User: The target is a CENP-V/GFA domain-containing protein from Actinomycetota.

Target sequence: MNNGKTSNQTVNSQVTGSCACGNIRFRIKGELRDVVNCHCDPCRHWTGHFMAGTSTQIENFFFESDSTLTWWNRTEEVKYGFCSNCGSSLFWEDRGRDKTRAITAGALDPPTGLKTVLNIFSNSVSDYHQLDERIDATSDDLPADQKADRSA

Starting binder sequence: QFLSAEEERALDEQAAEALKRGGEEGEEAFIETVQKLFAAYGFPPYDPNDPESVRRYAERAEFYREVYGLN

The predicted pose of the binder on its target:
Amino acid sequence: MNNGKTSNQTVNSQVTGSCACGNIRFRIKGELRDVVNCHCDPCRHWTGHFMAGTSTQIENFFFESDSTLTWWNRTEEVKYGFCSNCGSSLFWEDRGRDKTRAITAGALDPPTGLKTVLNIFSNSVSDYHQLDERIDATSDDLPADQKADRSA
Amino acid sequence: QFLSAEEERALDEQAAEALKRGGEEGEEAFIETVQKLFAAYGFPPYDPNDPESVRRYAERAEFYREVYGLN
């Protein structure tokens, strides 16, 4: 996904973020993946719309404060992180994959230097929502995408 | 196995306390503590002969010093 134009300043700088109430604060020193919107059923229900997610390697992620951090283990391998005080949806992890933490892009303090590059699970977008046609979309980008295609 | 939020907080606090203590004992305790955190995410043990391992731990120490206001 090379757009042929880049500014390295935001990518090379430290990005900070928080939940809405500020009880959870964090920073990332290193690369953040450009934003992917996940429209799958769990993410839609958990966020109330879709999960606009970026991702970083765990070694580059640091909590400044996390007293209200709570994990919901949806499966033995997948967990969702949120603030127990304000309810902000913040993190997603799949421990069976790589050493990364996905972060809701809205939790980041601007400027982020990121852009939205992909909608995934696009067949699960709710009927009230029309996607921006300028952003690429796919219905099938996980092993579970084979299942989503079968439902079509 | 996933770390709980409480376990991750405890490891972060222990790592910062190890840096605050300082000296050879503090450095050894820091490495041991961060090694537990990283092992939960599948990283190999600290290896002083591996530049990536050394960088990973040094950067973690720098963040704890900054976040906890340590020297």
């Amino acid at each position: 996904m090379n757009n042929g134009k880049t500014s390295n300043q935001t990518v090379n700088s430290q990005v900070t973020g928080s939940c809405a109430c500020g009880n959870i604060r964090f920073r990332i020193k290193g690369e953040l993946r450009d934003v992917v919107n996940c429209h799958c059923d769990p993410c839609r229900h958990w966020t109330g719309h879709f999960m606009a997610g970026t991702s970083t390697q765990i070694e580059n992620f640091f909590f400044e404060s996390d007293s209200t951090l709570t994990w919901w283990n949806r499966t033995e391998e997948v967990k969702y992180g949120f603030c127990s005080n304000c309810g902000s949806s913040l993190f997603w992890e799949d421990r069976g994959r790589d050493k990364t933490r996905a972060i809701t892009a809205g939790a980041l303090d601007p400027p982020t230097g990121l852009k939205t590059v992909l909608n995934i699970f696009s067949n699960s977008v709710s009927d009230y929502h029309q996607l921006d046609e300028r952003i690429d979309a796919t219905s099938d980008d996980l092993p579970a995408d084979q299942k989503a295609d079968r439902s079509a | 196995q996933f770390l709980s939020a409480e376990e991750e907080r405890a490891l972060d606090e222990q790592a910062a306390e190890a840096l605050k203590r300082g000296g050879e004992e503090g450095e050894e305790a820091f490495i041991e503590t961060v090694q537990k955190l990283f092992a939960a995410y599948g990283f190999p043990p600290y290896d002083p002969n591996d530049p990536e391992s050394v960088r990973r731990y040094a950067e973690r120490a720098e963040f704890y010093r900054e976040v906890y206001g340590l020297n």

Expert: All structures and binding effects here are model predictions, not experimental measurements.

User: Would Y41R tighten or loosen the grip on the target?

Expert: Loosen it, the predictions say. Tyr41, in the binder's second helix, rests against target Ile58 and hydrogen-bonds to Arg101. The arginine variant has no reliable modelled placement, so the cause is uncertain, though a long, positive side chain may be unwelcome beside Arg101.

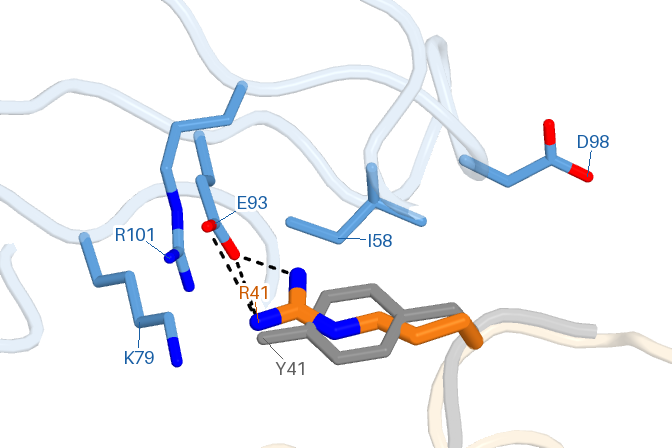
Y41R near target Ile58, Glu93 and Arg101, with the old side chain gray, the new one orange and target residues blue. The close-ups each come from a single predicted structure, whose polar contacts are dashed; the text goes by what most predictions agree on, which may be fewer bonds.

User: If D12P were made, would binding suffer?

Expert: Yes, predicted binding suffers. Asp12, in the binder's first helix, lies near the similarly charged target Asp66. Proline removes that charge but lacks the backbone NH a helix needs. Helix distortion is a plausible cause, although the model cannot place this variant with confidence.

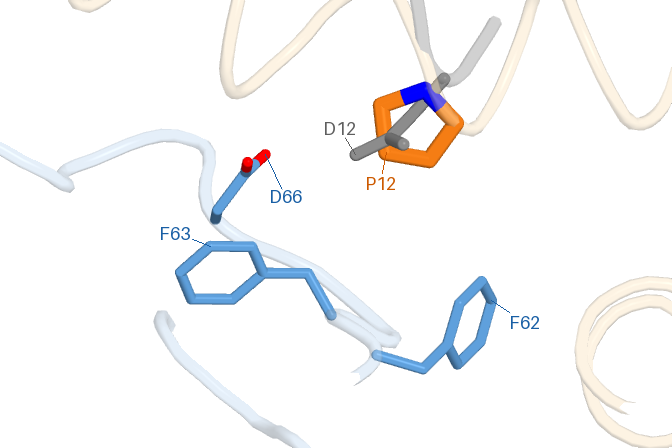
D12P with target Phe62, Phe63 and Asp66.

User: Should E59I be avoided?

Expert: No, it boosts predicted binding and is carried forward. The binder's Glu59, in the third helix, only grazes target Phe62, and isoleucine only brushes target Glu59 and Asn60. Binder Phe63, however, gains contact with target Asn60 and Phe61. Shedding a negative charge near the target's Glu59 may help the helix settle, even though binder Glu52 now approaches that same acid.

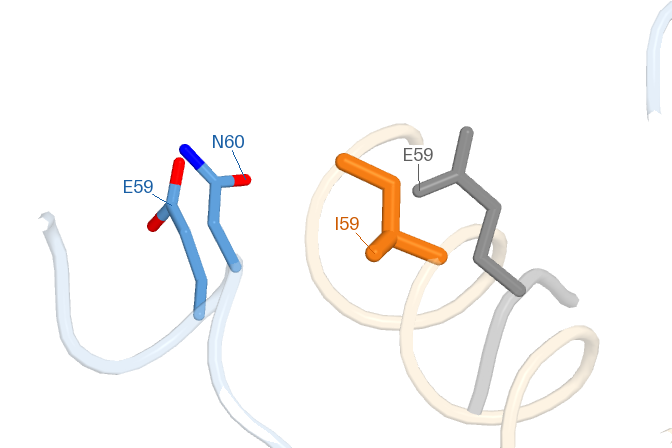
E59I beside target Glu59 and Asn60.

User: Does the F63H variant represent an improvement in binding?

Expert: No, predicted binding is about the same, so Phe63 stays. This third-helix ring lies across target Arg27, Lys29, Asn60, Phe61 and Phe62. Histidine keeps the Phe62 contact and hydrogen-bonds to the backbone of the target's Phe63. The salt bridges from binder Glu62 to Lys29 and Glu66 to Arg27 disappear, while binder Tyr41 gains a hydrogen bond to target Glu93. Gains and losses may cancel.

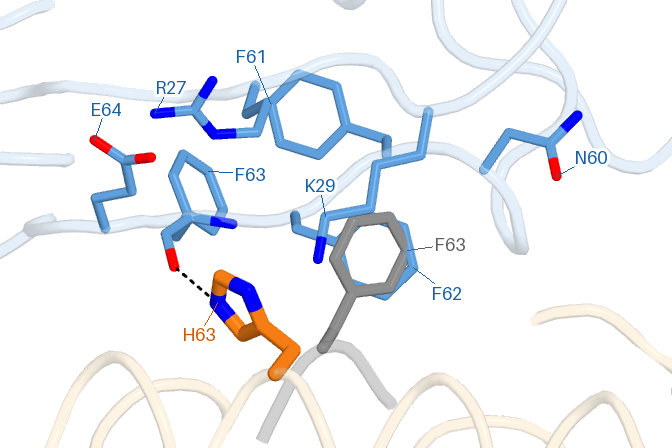
F63H among target Arg27, Lys29, Phe62 and Phe63.

User: Does R56F compromise binding relative to the best design so far?

Expert: Yes, severely, according to the model. Arg56, in the binder's third helix, leans against target Glu59 and forms a salt bridge with it. Phenylalanine cannot pair with that charge, which may explain the drop, but no dependable bound structure emerges.

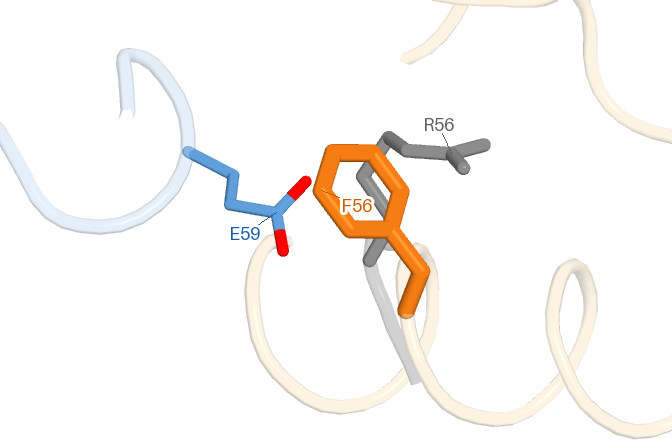
R56F near target Glu59, with the variant overlaid on the earlier design's pose.

User: Would E62V with Y64M tighten or loosen the grip?

Expert: The pair is predicted to loosen it. On the binder's third helix, Glu62 forms a salt bridge with target Lys29, and Tyr64 touches target Phe62. The mutations remove a charge and an aromatic ring together, and the variant's position on the target is uncertain, so neither can be singled out.

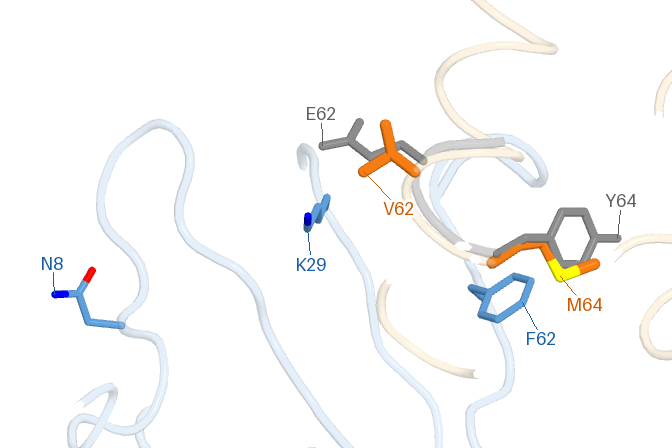
E62V and Y64M with target Asn8, Lys29 and Phe62.

User: If F2W and F63H were made together, would binding suffer?

Expert: No, it is expected to hold roughly steady, and neither is kept. Phe2, in the binder's N-terminal loop, nestles among target Asn73, Glu77, Val78, Lys79 and Arg95. Tryptophan gives up Asn73 and Val78 but reaches Glu93 and Asp94, and its ring NH can account for a new hydrogen bond to the Glu76 backbone. His63 again trades broad contact for a backbone hydrogen bond. Since F63H alone is about neutral, tryptophan seems to add little here.

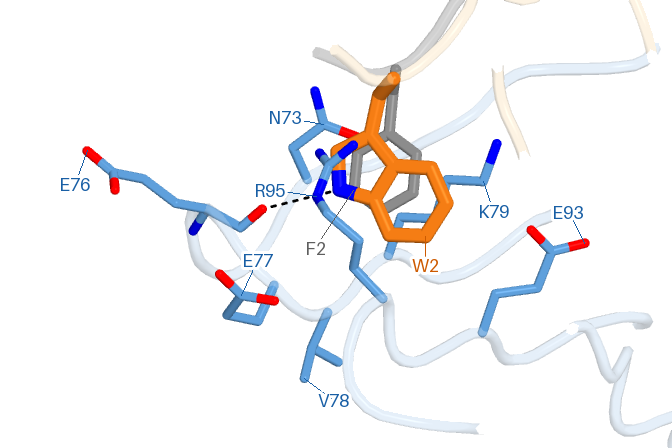
F2W near target Glu76, Glu77, Lys79 and Arg95.

User: Should F63Y be avoided?

Expert: Yes, predicted binding drops. Tyrosine still touches target Arg27 and Phe62 but loses Lys29, Asn60 and Phe61. Histidine also gives up contacts here, but gains a hydrogen bond. Tyrosine's hydroxyl finds no such partner, which may leave its losses uncompensated.

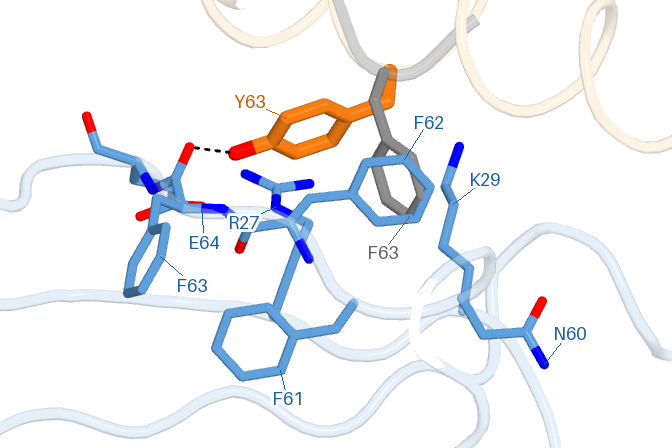
F63Y among target Arg27, Lys29, Asn60, Phe61 and Phe62.

User: Does the Y41S variant represent an improvement?

Expert: Yes, a large predicted improvement, and it joins E59I in the best design so far. Serine gives up tyrosine's hydrogen bond to target Arg101 and makes only faint contact with Ile58 and Lys99. Elsewhere, binder Glu8 gains contact and a hydrogen bond with target Trp71, and binder Phe2 reaches Glu76, although binder Arg9 and Arg56 lose their salt bridges. A small residue may let the binder seat better, which would also fit arginine's poor showing here.

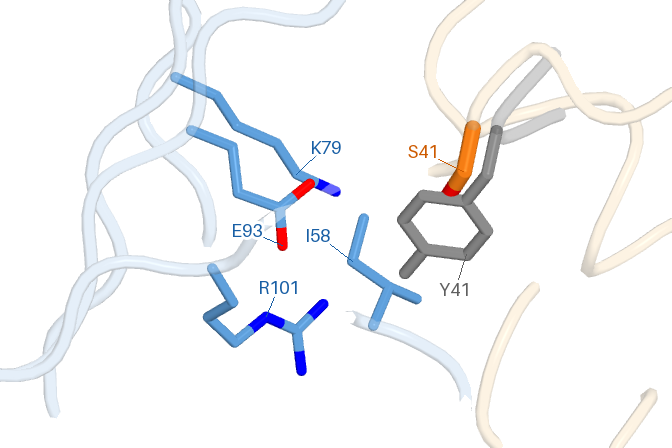
Y41S near target Ile58, Glu93 and Arg101.

User: Does F2W with P44Q compromise binding relative to the best design so far?

Expert: No, the model shows an improvement, and both are carried forward. Trp2 keeps most of phenylalanine's contacts, adds target Glu93 and hydrogen-bonds to the Glu76 backbone. Binder position 44, in the loop after the second helix, has no lasting target contact as proline or glutamine. Binder Ser41 now hydrogen-bonds to target Glu93, while binder Phe38 and Ile59 meet target Ile58 and Glu59, respectively. Neither mutation is tested alone, so the credit cannot be divided.

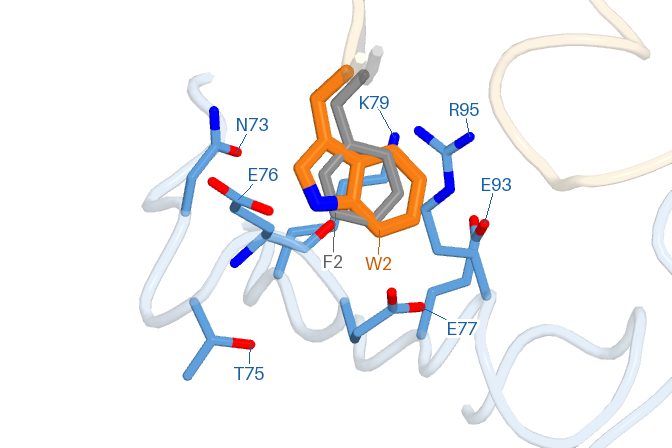
F2W near target Asn73, Glu76, Lys79, Glu93 and Arg95.

User: Would F43S tighten or loosen the grip?

Expert: Loosen it greatly, by prediction. Phe43, in that same binder loop, rests against target Ile58 and Lys99. Serine hydrogen-bonds to target Glu59 instead, and binder Ile59 and Arg60 lose contact with that residue. An exposed hydrogen bond is probably a poor substitute for a ring covering nonpolar surface.

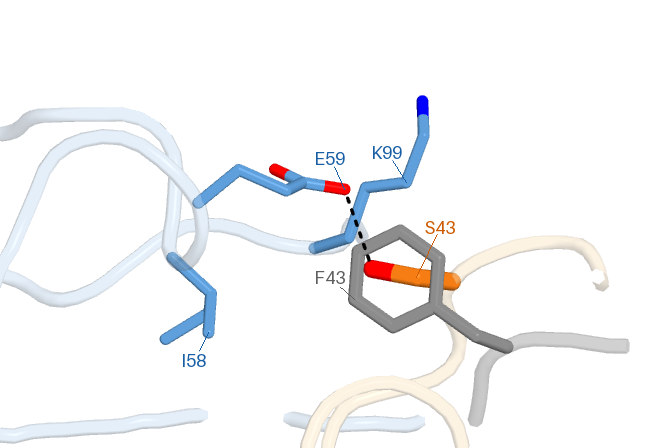
F43S with target Ile58, Glu59 and Lys99.

User: If Y64L were made, would binding suffer?

Expert: Yes, it suffers in the model. Leucine touches target Phe62 just as tyrosine does, while binder Arg60 loses contact with target Glu59 and binder Arg9 regains its salt bridge to Asp66. Tyrosine may fit Phe62 better, but these contacts do not clearly explain the loss.

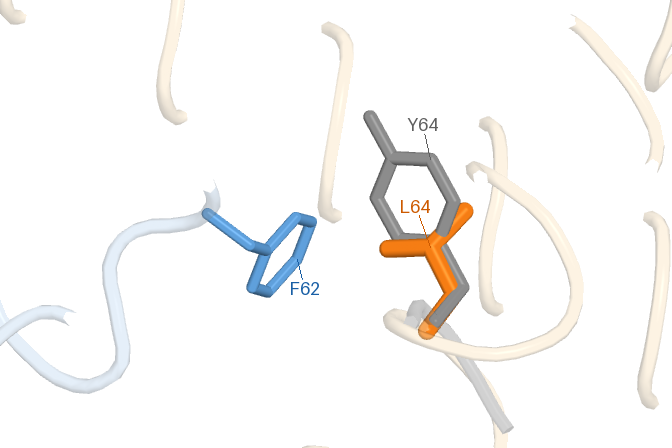
Y64L beside target Phe62.

User: Should R60Q with Y64F be avoided?

Expert: Yes, predicted binding falls sharply. Arg60, in the binder's third helix, lies along target Glu59 and Phe62 and hydrogen-bonds to the Phe61 backbone. The shorter glutamine instead bonds only to the Glu59 backbone, while binder Phe64 retains the contact with Phe62. Losing arginine's reach is a reasonable suspect, but the missing tyrosine hydroxyl could also matter.

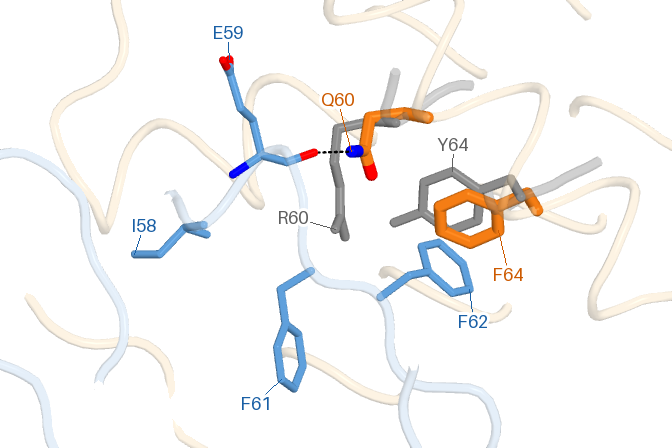
R60Q and Y64F with target Glu59, Phe61 and Phe62.

User: Does the E66H variant represent an improvement?

Expert: No, a large predicted regression. Glu66, late in the binder's third helix, forms salt bridges with target Arg27 and Lys29. Histidine makes no sustained target contact, and binder Ser41 also loses its hydrogen bond to Glu93. This positive patch appears to need a negative partner.

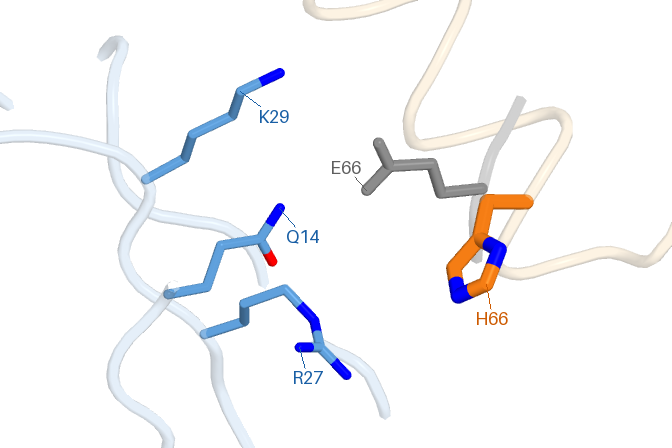
E66H near target Gln14, Arg27 and Lys29.

User: Does F38T with I59F compromise binding relative to the best design so far?

Expert: Yes, it compromises predicted binding. Phe38, in the binder's second helix, covers target Ile58 and Glu59, whereas threonine has no persistent contact. Binder Phe59 keeps isoleucine's contact with target Glu59 and adds Asn60, but binder Phe63 leaves Phe61. Either the lost ring at 38 or the added bulk at 59 could be responsible.

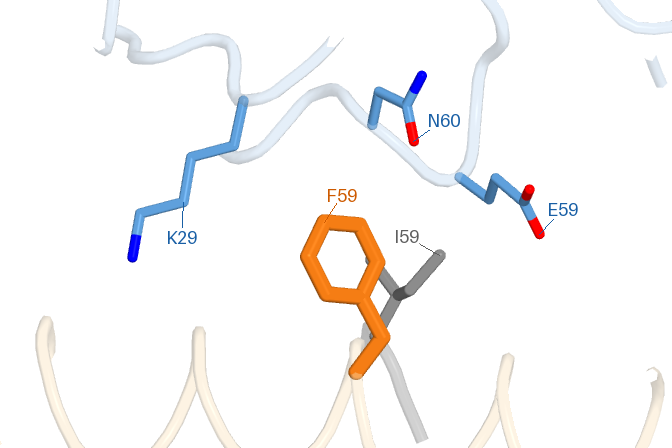
I59F with target Lys29, Glu59 and Asn60.

User: Would R55Y tighten or loosen the grip?

Expert: Likely neither, the model suggests, so Arg55 stays. This third-helix arginine forms a salt bridge with target Glu59. Tyrosine lies against that glutamate and hydrogen-bonds to target Asn60, apparently a fair exchange.

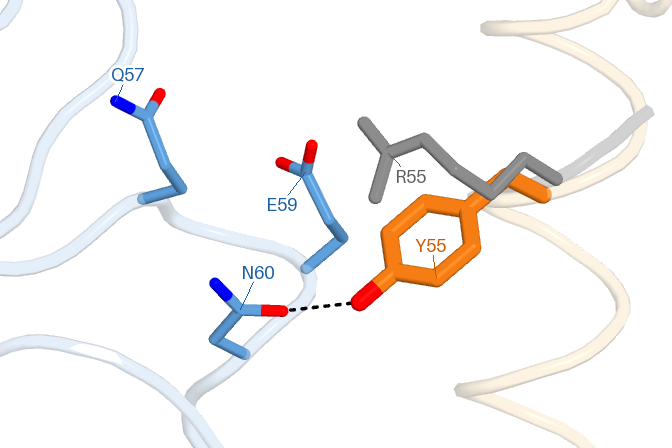
R55Y near target Gln57, Glu59 and Asn60.

User: If F43Y were made, would binding suffer?

Expert: No, predicted binding holds about steady, and Phe43 remains. Tyrosine preserves the contacts with target Ile58 and Lys99 and adds hydrogen bonding to the backbone and side chain of target Glu59. Losses elsewhere, including binder Ser41's bond to Glu93, may offset that. Serine also bonds to Glu59 yet fares far worse, so the ring seems to be what matters.

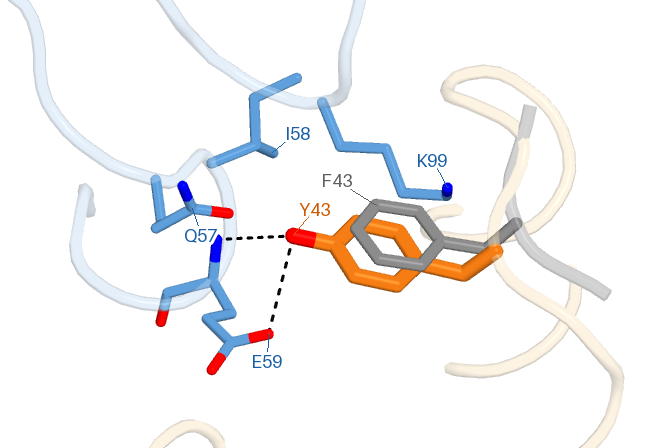
F43Y with target Ile58, Glu59 and Lys99.

User: Should E66N be avoided?

Expert: Yes, computed binding drops steeply. Asparagine is shorter and uncharged, and merely skims target Arg27 where glutamate forms salt bridges with Arg27 and Lys29. Taken with the histidine result, this suggests that polarity alone cannot replace the charge.

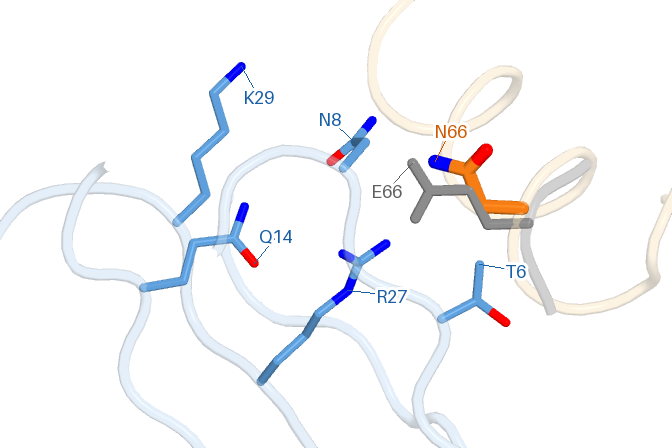
E66N near target Gln14, Arg27 and Lys29.

User: Which design is best overall?

Expert: The one carrying F2W, Y41S, P44Q and E59I. It is predicted to bind far better than the starting design, and its interface is modelled with confidence.

Final sequence: QWLSAEEERALDEQAAEALKRGGEEGEEAFIETVQKLFAASGFQPYDPNDPESVRRYAIRAEFYREVYGLN

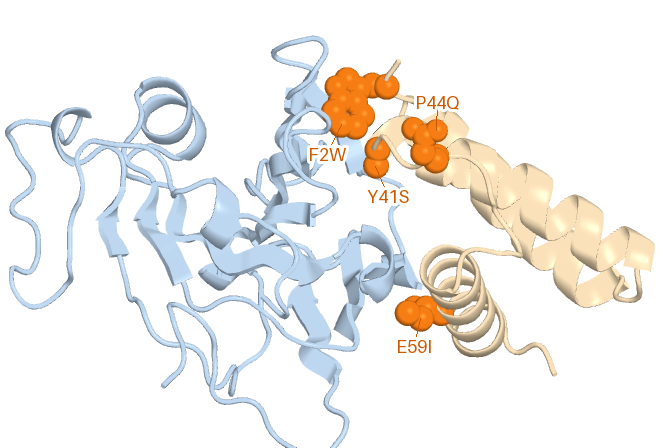
The final complex, with the target pale blue, the binder pale orange and side chains that differ from the start as orange spheres.

User: What does this target want from a binder?

Expert: The predictions favor a third helix with Glu66 facing target Arg27 and Lys29, Arg56 against target Glu59, and Phe63 and Tyr64 against target Phe62. Isoleucine is preferred to glutamate at binder position 59. Binder Arg60 and Phe38 look worth keeping, though each is only changed alongside another residue.

Near target Ile58, they favor an aromatic ring at binder position 43 and a small serine at 41. Binder Trp2 fills the site around target Glu77, Lys79 and Arg95, but its predicted benefit appears only together with Gln44, once Ser41 is in place. Tyrosine is tolerated at binder positions 43 and 55, and histidine at 63.

The predictions argue against removing the charge at binder position 66 or the ring at 43, and against phenylalanine at 56, arginine at 41, tyrosine at 63, leucine at 64 and proline at 12 in the first helix.